The target is a DUF4825 domain-containing protein from Cytobacillus, and the sequence shown may be just one domain of it. The site consists mostly of loops, with a few helical residues, and the binder is an antibody Fv.

Target: MLSRKNFFILLLPFFLLFGCQGAEEEELFRYKGAYIGDNSAVGNILNETADSIDYFELKTEQEPYGLEVFYHEVNDGEALMKKQATVLFSLVRNVEWISFHVNGSETKVTRDEVNNWYEKDIAGVGSQKELEQLINSWN

Starting Fv: VH: QVQLVQSGAEVKKPGASVKVSCKAFGYTFTRNYMHWVRQAPGQGLEWVGWIGPYSGNTNYAQKFQGRVTMTRDTSISTAYMELSRLRSDDTAVYYCARELYTPPAMEIWGQGTMVTVSS VL: DIQMTQSPSSVSASVGDRVTIACRASESIGNVLNWYQQRPGKAPQLLIYAASKLHSGVPSRFSGSGSGTDFTLTINSLQPEDFATYYCQQENSMPETFGGGTKLEIK

This is the structural model for those sequences.
């Protein structure tokens, strides 16, 4: 809740908003419509939502398209995976599955499964604020 | 029936602007990317950009950045492409095209709008 | 930008012939490659998506293959309505790009 009332700017990459300097933080929503084959955009989304990315692989050789993400050691892998799946399925077009590799375990999630978490098609998110509302609904 | 119907041909002078419309029928207009593609006489296809579902955010080919504006009016299921500071080499047929969800492809095309730029 | 190179730029063939059109991407695009047919004076129409999947209503004499950088459109047993220009297009990454086209002419 710190982003909405008291702390719009500061250290946290999650601030939104307004501040005397115009709230110059990087907004994830700028990646809305990113292509699943765009290594740079997908990598930026991943790195801006996690510190523990080891590497990732885009899987566009055959549909359905997806990606595999490999992490270094992670303390709360479930929370991280839910956040990154939410962000990726909200912002990246044509991604249908994500496979998360954490501590030797693989967890695969699909667009349909994540849409069921929210009971709506989250590709329909229309602003940074809506995206943050989705992310924060678990935190 | 899904179809896209575009506005009629335009003749413009260099330096003017043109705004082409693309009216959608038979589907939920806000749920698909709408692309604009042009074709100069006797030439191939050139991607201009898209306007995205829901938010209506846009992405333009660098060549058109600063001269093209894509908008939409969801109440009448219509997309628009405006190209400013026209030059003779902007003479082309301009198509709108609806994208498939996945995998991405331009499934449904408008009939095209000829824009002629001449003095 | 990913360059899409089509060959040949034109081909002359007879009804009943088999024709192969090539498309090469300057870097890997997975299978995110589409083929369009454009008859004279008409808008393009989607033929094939995801390199090899036929769009609804497209005759089975059309086929597509390839992945990575090299792709092929094949038309088996040409029909009169197949004389048109064919374009490949990648939608793997921004900006989207088309090949230069292959004009298929009778005879």

All structures and binding effects here are computed rather than measured, and may be mistaken. Numbering runs sequentially along each chain. Binder residues are marked VH or VL, and unmarked residues belong to the target. Each variant is built on and compared with the template, the best design so far.

## VL p.Ala50Tyr

What happens when VL Ala50, which grazes Glu63 and Tyr65 from CDR-L2, becomes tyrosine? The modelled interaction gets much weaker. No reliable pose emerges, but the ring may be too bulky for this spot.

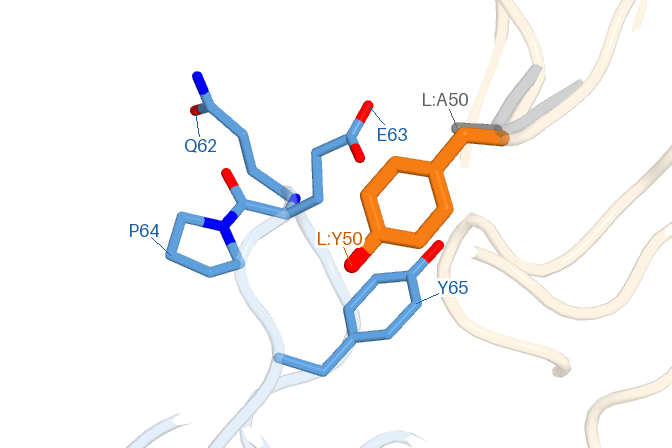
VL p.Ala50Tyr laid onto the template's pose near Glu63 and Tyr65, with the old side chain gray, the new one orange and target residues blue. Dashes in these pictures mark polar contacts in a single prediction; the text follows the consensus of the predictions, so the two can differ.

## VL p.Val32Asn

VL Val32 in CDR-L1 rests against Tyr65. How does asparagine fare there? The predicted effect is negative. The new contacts are uncertain, though a polar amide is probably a poorer partner for an aromatic ring.

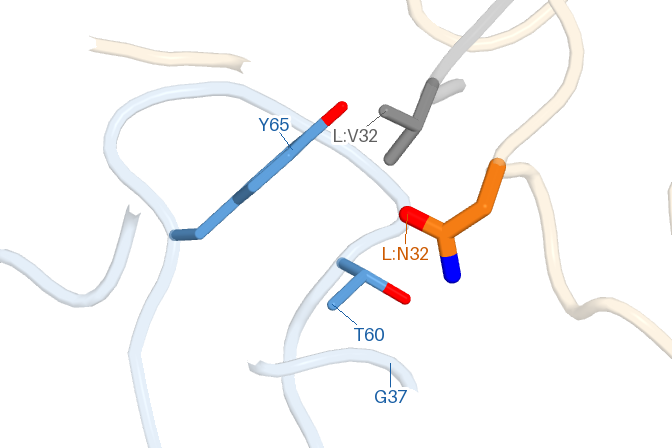
VL p.Val32Asn with Gly37, Thr60 and Tyr65.

## VH p.Glu99Ala

VH Glu99 in CDR-H3 forms a salt bridge with Arg93. What does alanine do in its place? It is predicted to be very damaging. The complex cannot be modelled with confidence, and the likely cost is the lost charge pairing.

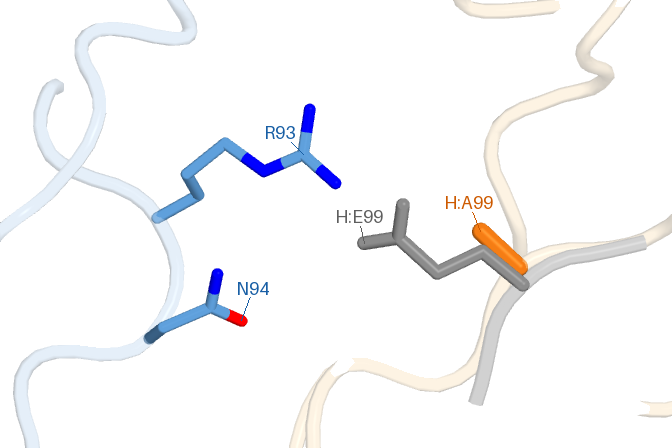
VH p.Glu99Ala laid onto the template's pose, with Arg93 and Asn94.

## VH p.Tyr54Leu

What if VH Tyr54, which lies against Gly124 from CDR-H2, becomes leucine? The modelled interaction gets weaker. With no dependable pose the cause is unclear, although leucine may be an awkward fit for this patch.

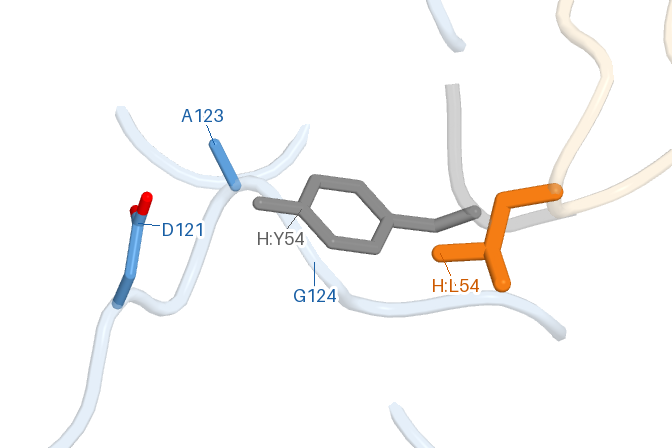
VH p.Tyr54Leu with Asp121, Ala123 and Gly124.

## VL p.Val32Leu

How does leucine fare in place of VL Val32, against Tyr65? The modelled interaction gets much stronger, and this variant becomes the template. VL Leu32 reaches Thr60 as well as Tyr65, and VL Asn92 gains a backbone-to-backbone hydrogen bond with Asp38. The longer nonpolar side chain probably fills space that valine leaves open.

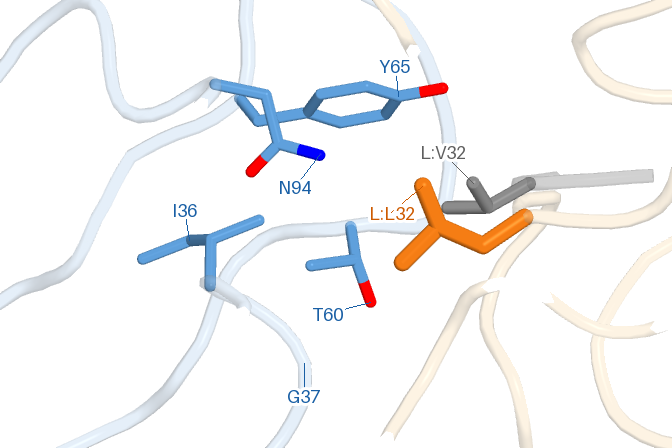
VL p.Val32Leu with Gly37, Thr60, Tyr65 and Asn94.

## VL p.Asn92Leu

VL Asn92 in CDR-L3 sits against Gly37 and hydrogen-bonds to the backbones of Gly37 and Asp38. What comes of substituting leucine? The predicted effect is strongly negative. The pose is unresolved, but leucine's side chain cannot form hydrogen bonds, which may loosen the pairing of these loops.

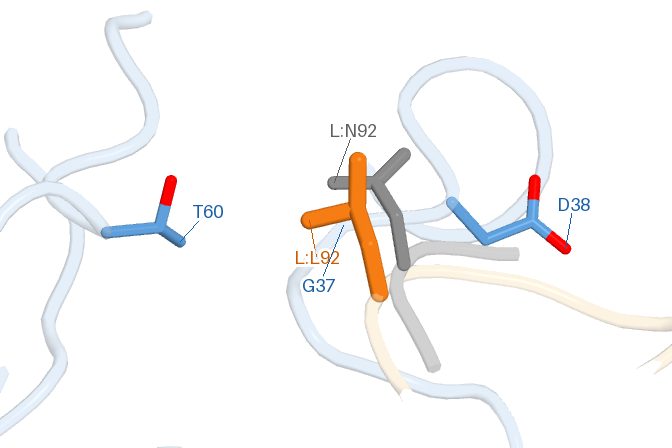
VL p.Asn92Leu with Gly37, Asp38 and Thr60.

## VL p.Gly30Ser

VL Gly30 in CDR-L1 brushes Thr60 and Glu61. What does serine do here? It is predicted to be highly damaging, and yields no trustworthy pose. Glycine may permit a backbone shape or close approach that other residues disfavor.

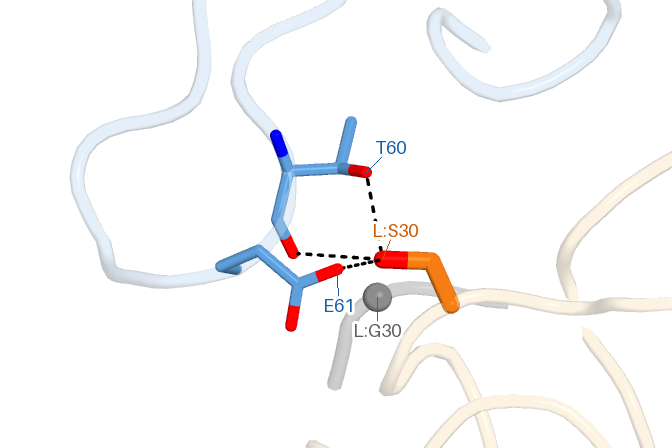
VL p.Gly30Ser with Thr60 and Glu61.

## VH p.Tyr33Phe

VH Tyr33 in CDR-H1 leans on Arg93. What happens when phenylalanine takes away its hydroxyl? The modelled interaction gets much weaker. The ring still meets Arg93 and also touches Gly33, so the contacts do not explain the loss. The hydroxyl may have a polar role that they miss.

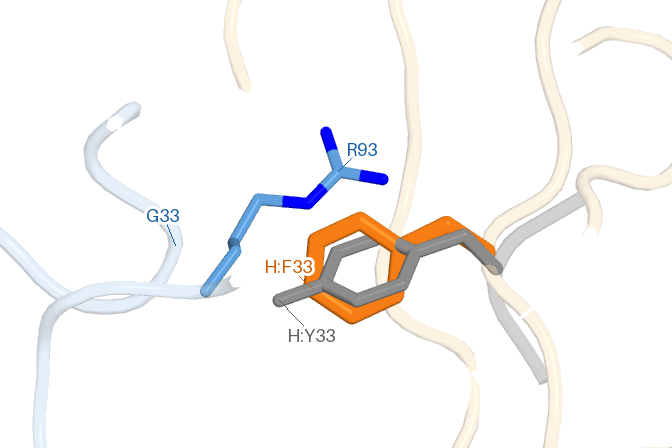
VH p.Tyr33Phe with Gly33 and Arg93.

## VH p.Tyr54Asp

In the current template, VH Tyr54 contacts Ala123 and Gly124. How does aspartate compare? It is predicted to be tolerated, with about the same result, and the template stays. VH Asp54 only skims Gly124, while VH Tyr33 picks up Gly33. Given the leucine result, a polar group may matter more here than a ring.

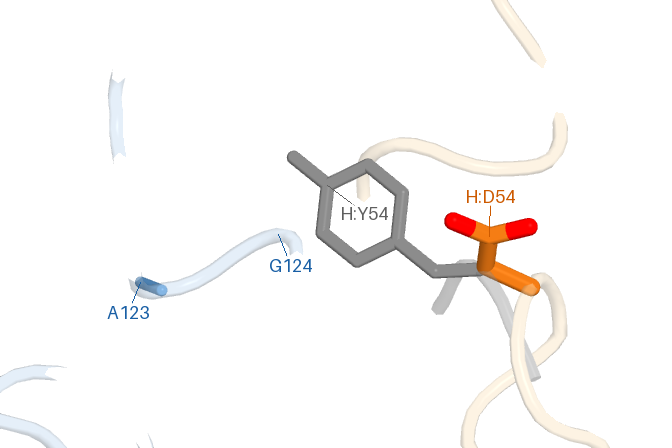
VH p.Tyr54Asp with Ala123 and Gly124.

## VH p.Pro104Leu

VH Pro104 in CDR-H3 touches Asn94. What changes with leucine? The predicted effect is positive, and the substitution joins the template. VH Leu104 keeps Asn94 and extends to Tyr35 and Arg93. Elsewhere, VH Tyr33 gains packing with Gly33, VH Trp50 with Tyr35, and VH Tyr54 with Gly126. Leucine plausibly fills out the space beside the target's ring and arginine stem, helping nearby loops settle.

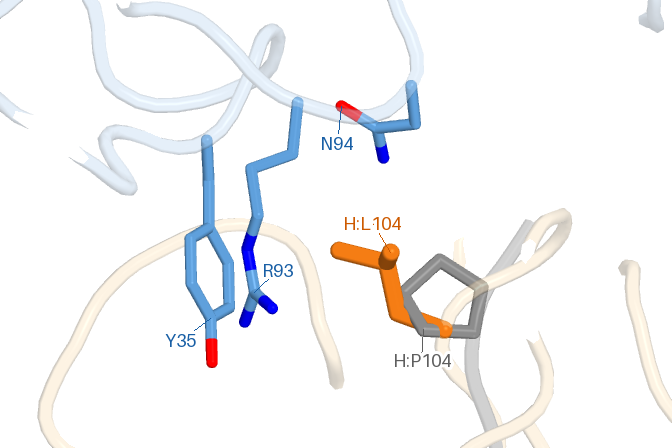
VH p.Pro104Leu with Tyr35, Arg93 and Asn94.

## VL p.Gly30Tyr

What if VL Gly30, in light contact with Thr60 and Glu61, becomes tyrosine? The modelled interaction gets far weaker. The ring makes only glancing contact with Gly37, Leu58 and Thr60. VH Pro103 gains Glu63, but VH Tyr54 loses Gly126, and VL Asn31 loses its backbone hydrogen bond with Thr60 and its packing against Tyr65. This suggests that a side chain here disturbs the neighboring stretch of CDR-L1.

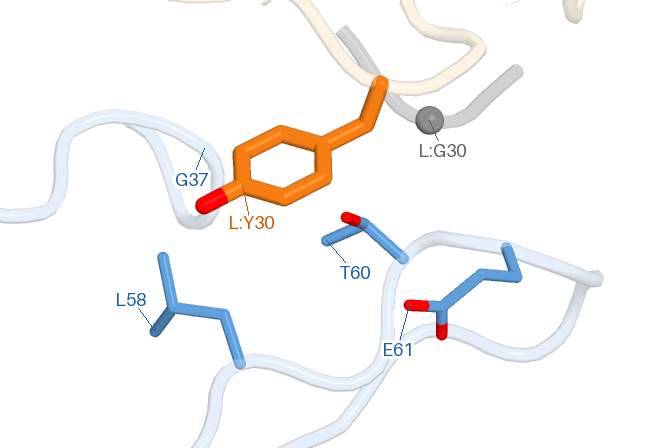
VL p.Gly30Tyr with Gly37, Leu58, Thr60 and Glu61.

## VL p.Met94Trp

VL Met94 in CDR-L3 lies against Tyr35. How does tryptophan fare? The predicted effect is negative. It touches Gly33 and Ala34 along with Tyr35, but VH Trp50 loses its own packing against Tyr35. The large rings may compete for the same surface.

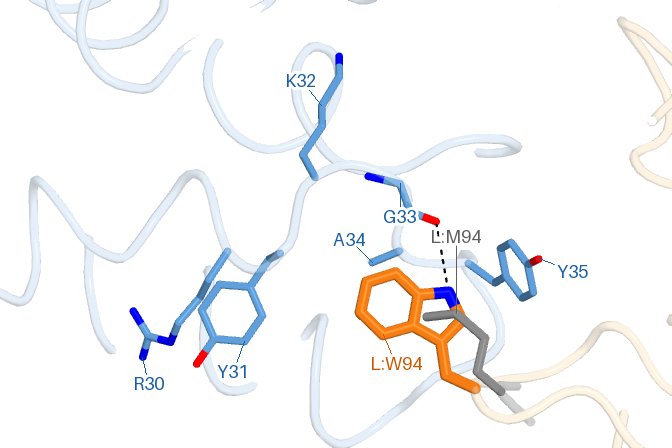
VL p.Met94Trp with Lys32, Gly33, Ala34 and Tyr35.

## VL p.Leu32Asp

VL Leu32 nestles against Thr60 and Tyr65. What does aspartate do there? This substitution is predicted to be severely damaging. No pose is reliable, but burying a charge is probably costly, in keeping with the nonpolar preference that the asparagine and leucine variants suggest.

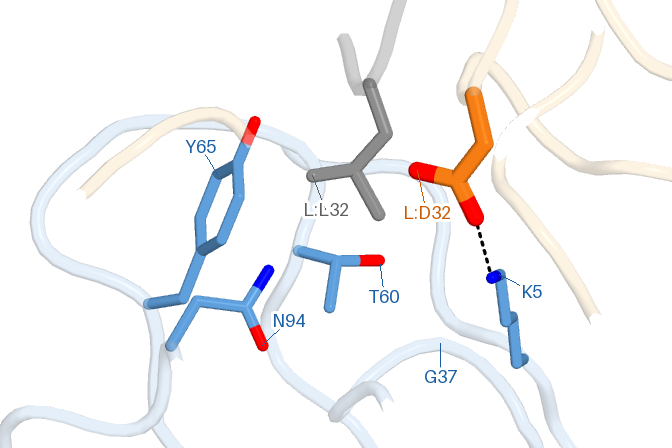
VL p.Leu32Asp with Gly37, Thr60, Tyr65 and Asn94.

## VH p.Tyr33Gln

VH Tyr33 now contacts both Gly33 and Arg93. How does glutamine compare? The predicted effect is strongly negative. Glutamine keeps Arg93 but loses Gly33, and VH Trp50 no longer rests against Tyr35. Together with the phenylalanine result, this implies that both ring and hydroxyl matter.

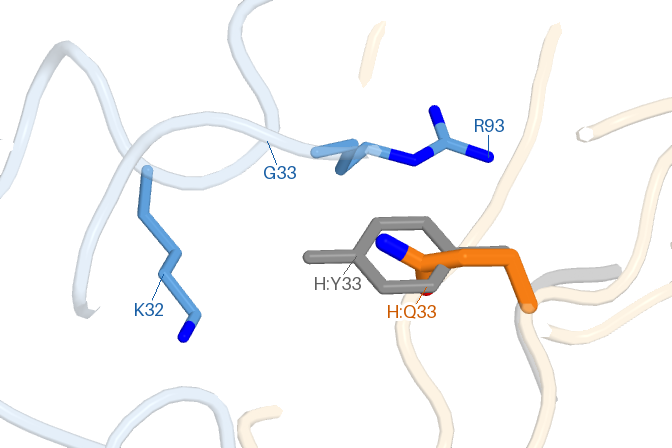
VH p.Tyr33Gln with Lys32, Gly33 and Arg93.

## VL p.Glu91Lys

VL Glu91 in CDR-L3 forms a salt bridge with Arg93 in the starting design, but in this template it just grazes Tyr35 and Asn94. What follows from reversing its charge with lysine? The modelled interaction is essentially unchanged, and the template stays. VL Lys91 hydrogen-bonds to Tyr35, while VH Trp50 loses its hydrogen bond and packing there, and VH Tyr101 loses its hydrogen bond to Asp121. The gain and losses may roughly cancel.

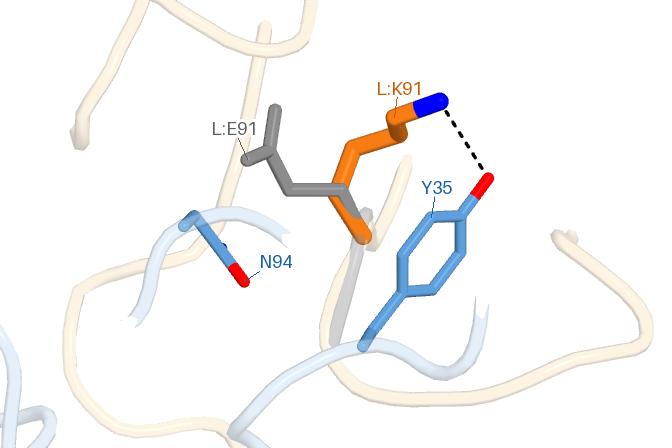
VL p.Glu91Lys with Tyr35 and Asn94.

## VH p.Glu99Asp

What happens when VH Glu99, the salt-bridge partner of Arg93, is shortened to aspartate? The substitution is predicted to be advantageous and is carried forward. The bridge to Arg93 remains, and Asp121 trades its hydrogen bond with VH Tyr101 for a salt bridge with VH Arg31. The shorter acid may shift the fit enough to allow that new pairing.

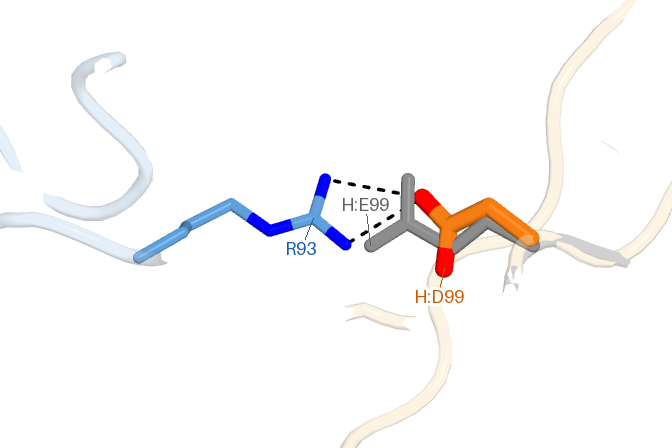
VH p.Glu99Asp with Arg93.

## The resulting design

The best design combines VH p.Glu99Asp + p.Pro104Leu with VL p.Val32Leu. Its modelled interaction is much stronger than that of the starting Fv, and its interface is predicted with confidence.

Final Fv: VH: QVQLVQSGAEVKKPGASVKVSCKAFGYTFTRNYMHWVRQAPGQGLEWVGWIGPYSGNTNYAQKFQGRVTMTRDTSISTAYMELSRLRSDDTAVYYCARDLYTPLAMEIWGQGTMVTVSS VL: DIQMTQSPSSVSASVGDRVTIACRASESIGNLLNWYQQRPGKAPQLLIYAASKLHSGVPSRFSGSGSGTDFTLTINSLQPEDFATYYCQQENSMPETFGGGTKLEIK

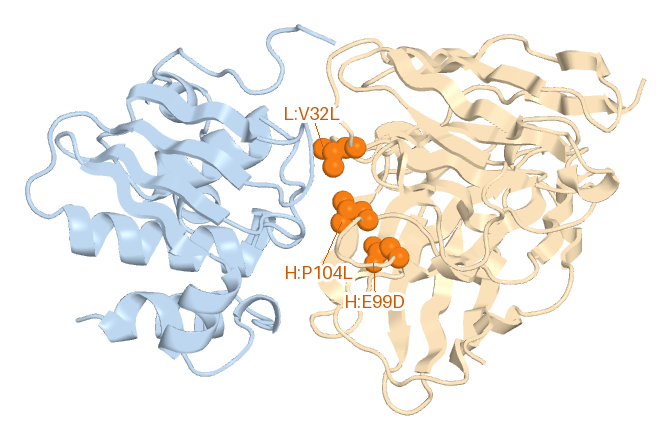
The whole final complex, with the target pale blue, the binder pale orange and the side chains that differ from the start as orange spheres.

## What this target wants

Around Arg93, the predictions favor an acid at VH 99, preferably aspartate, with tyrosine at VH 33 and leucine at VH 104. That leucine also joins VH Trp50, VL Met94 and VL Glu96 around Tyr35. At Thr60 and Tyr65, they favor nonpolar leucine at VL 32, next to the hydrogen-bonding VL Asn31 and a glycine at VL 30. Against the Gly37 and Asp38 backbone, they favor keeping asparagine at VL 92.

Aspartate at VH 54 and lysine at VL 91 appear tolerated. The predictions argue against a side chain at VL 30, polar or charged residues at VL 32, large rings at VL 50 or VL 94, and leucine at VH 54 or VL 92. They also penalize removing the charge at VH 99 or the tyrosine at VH 33.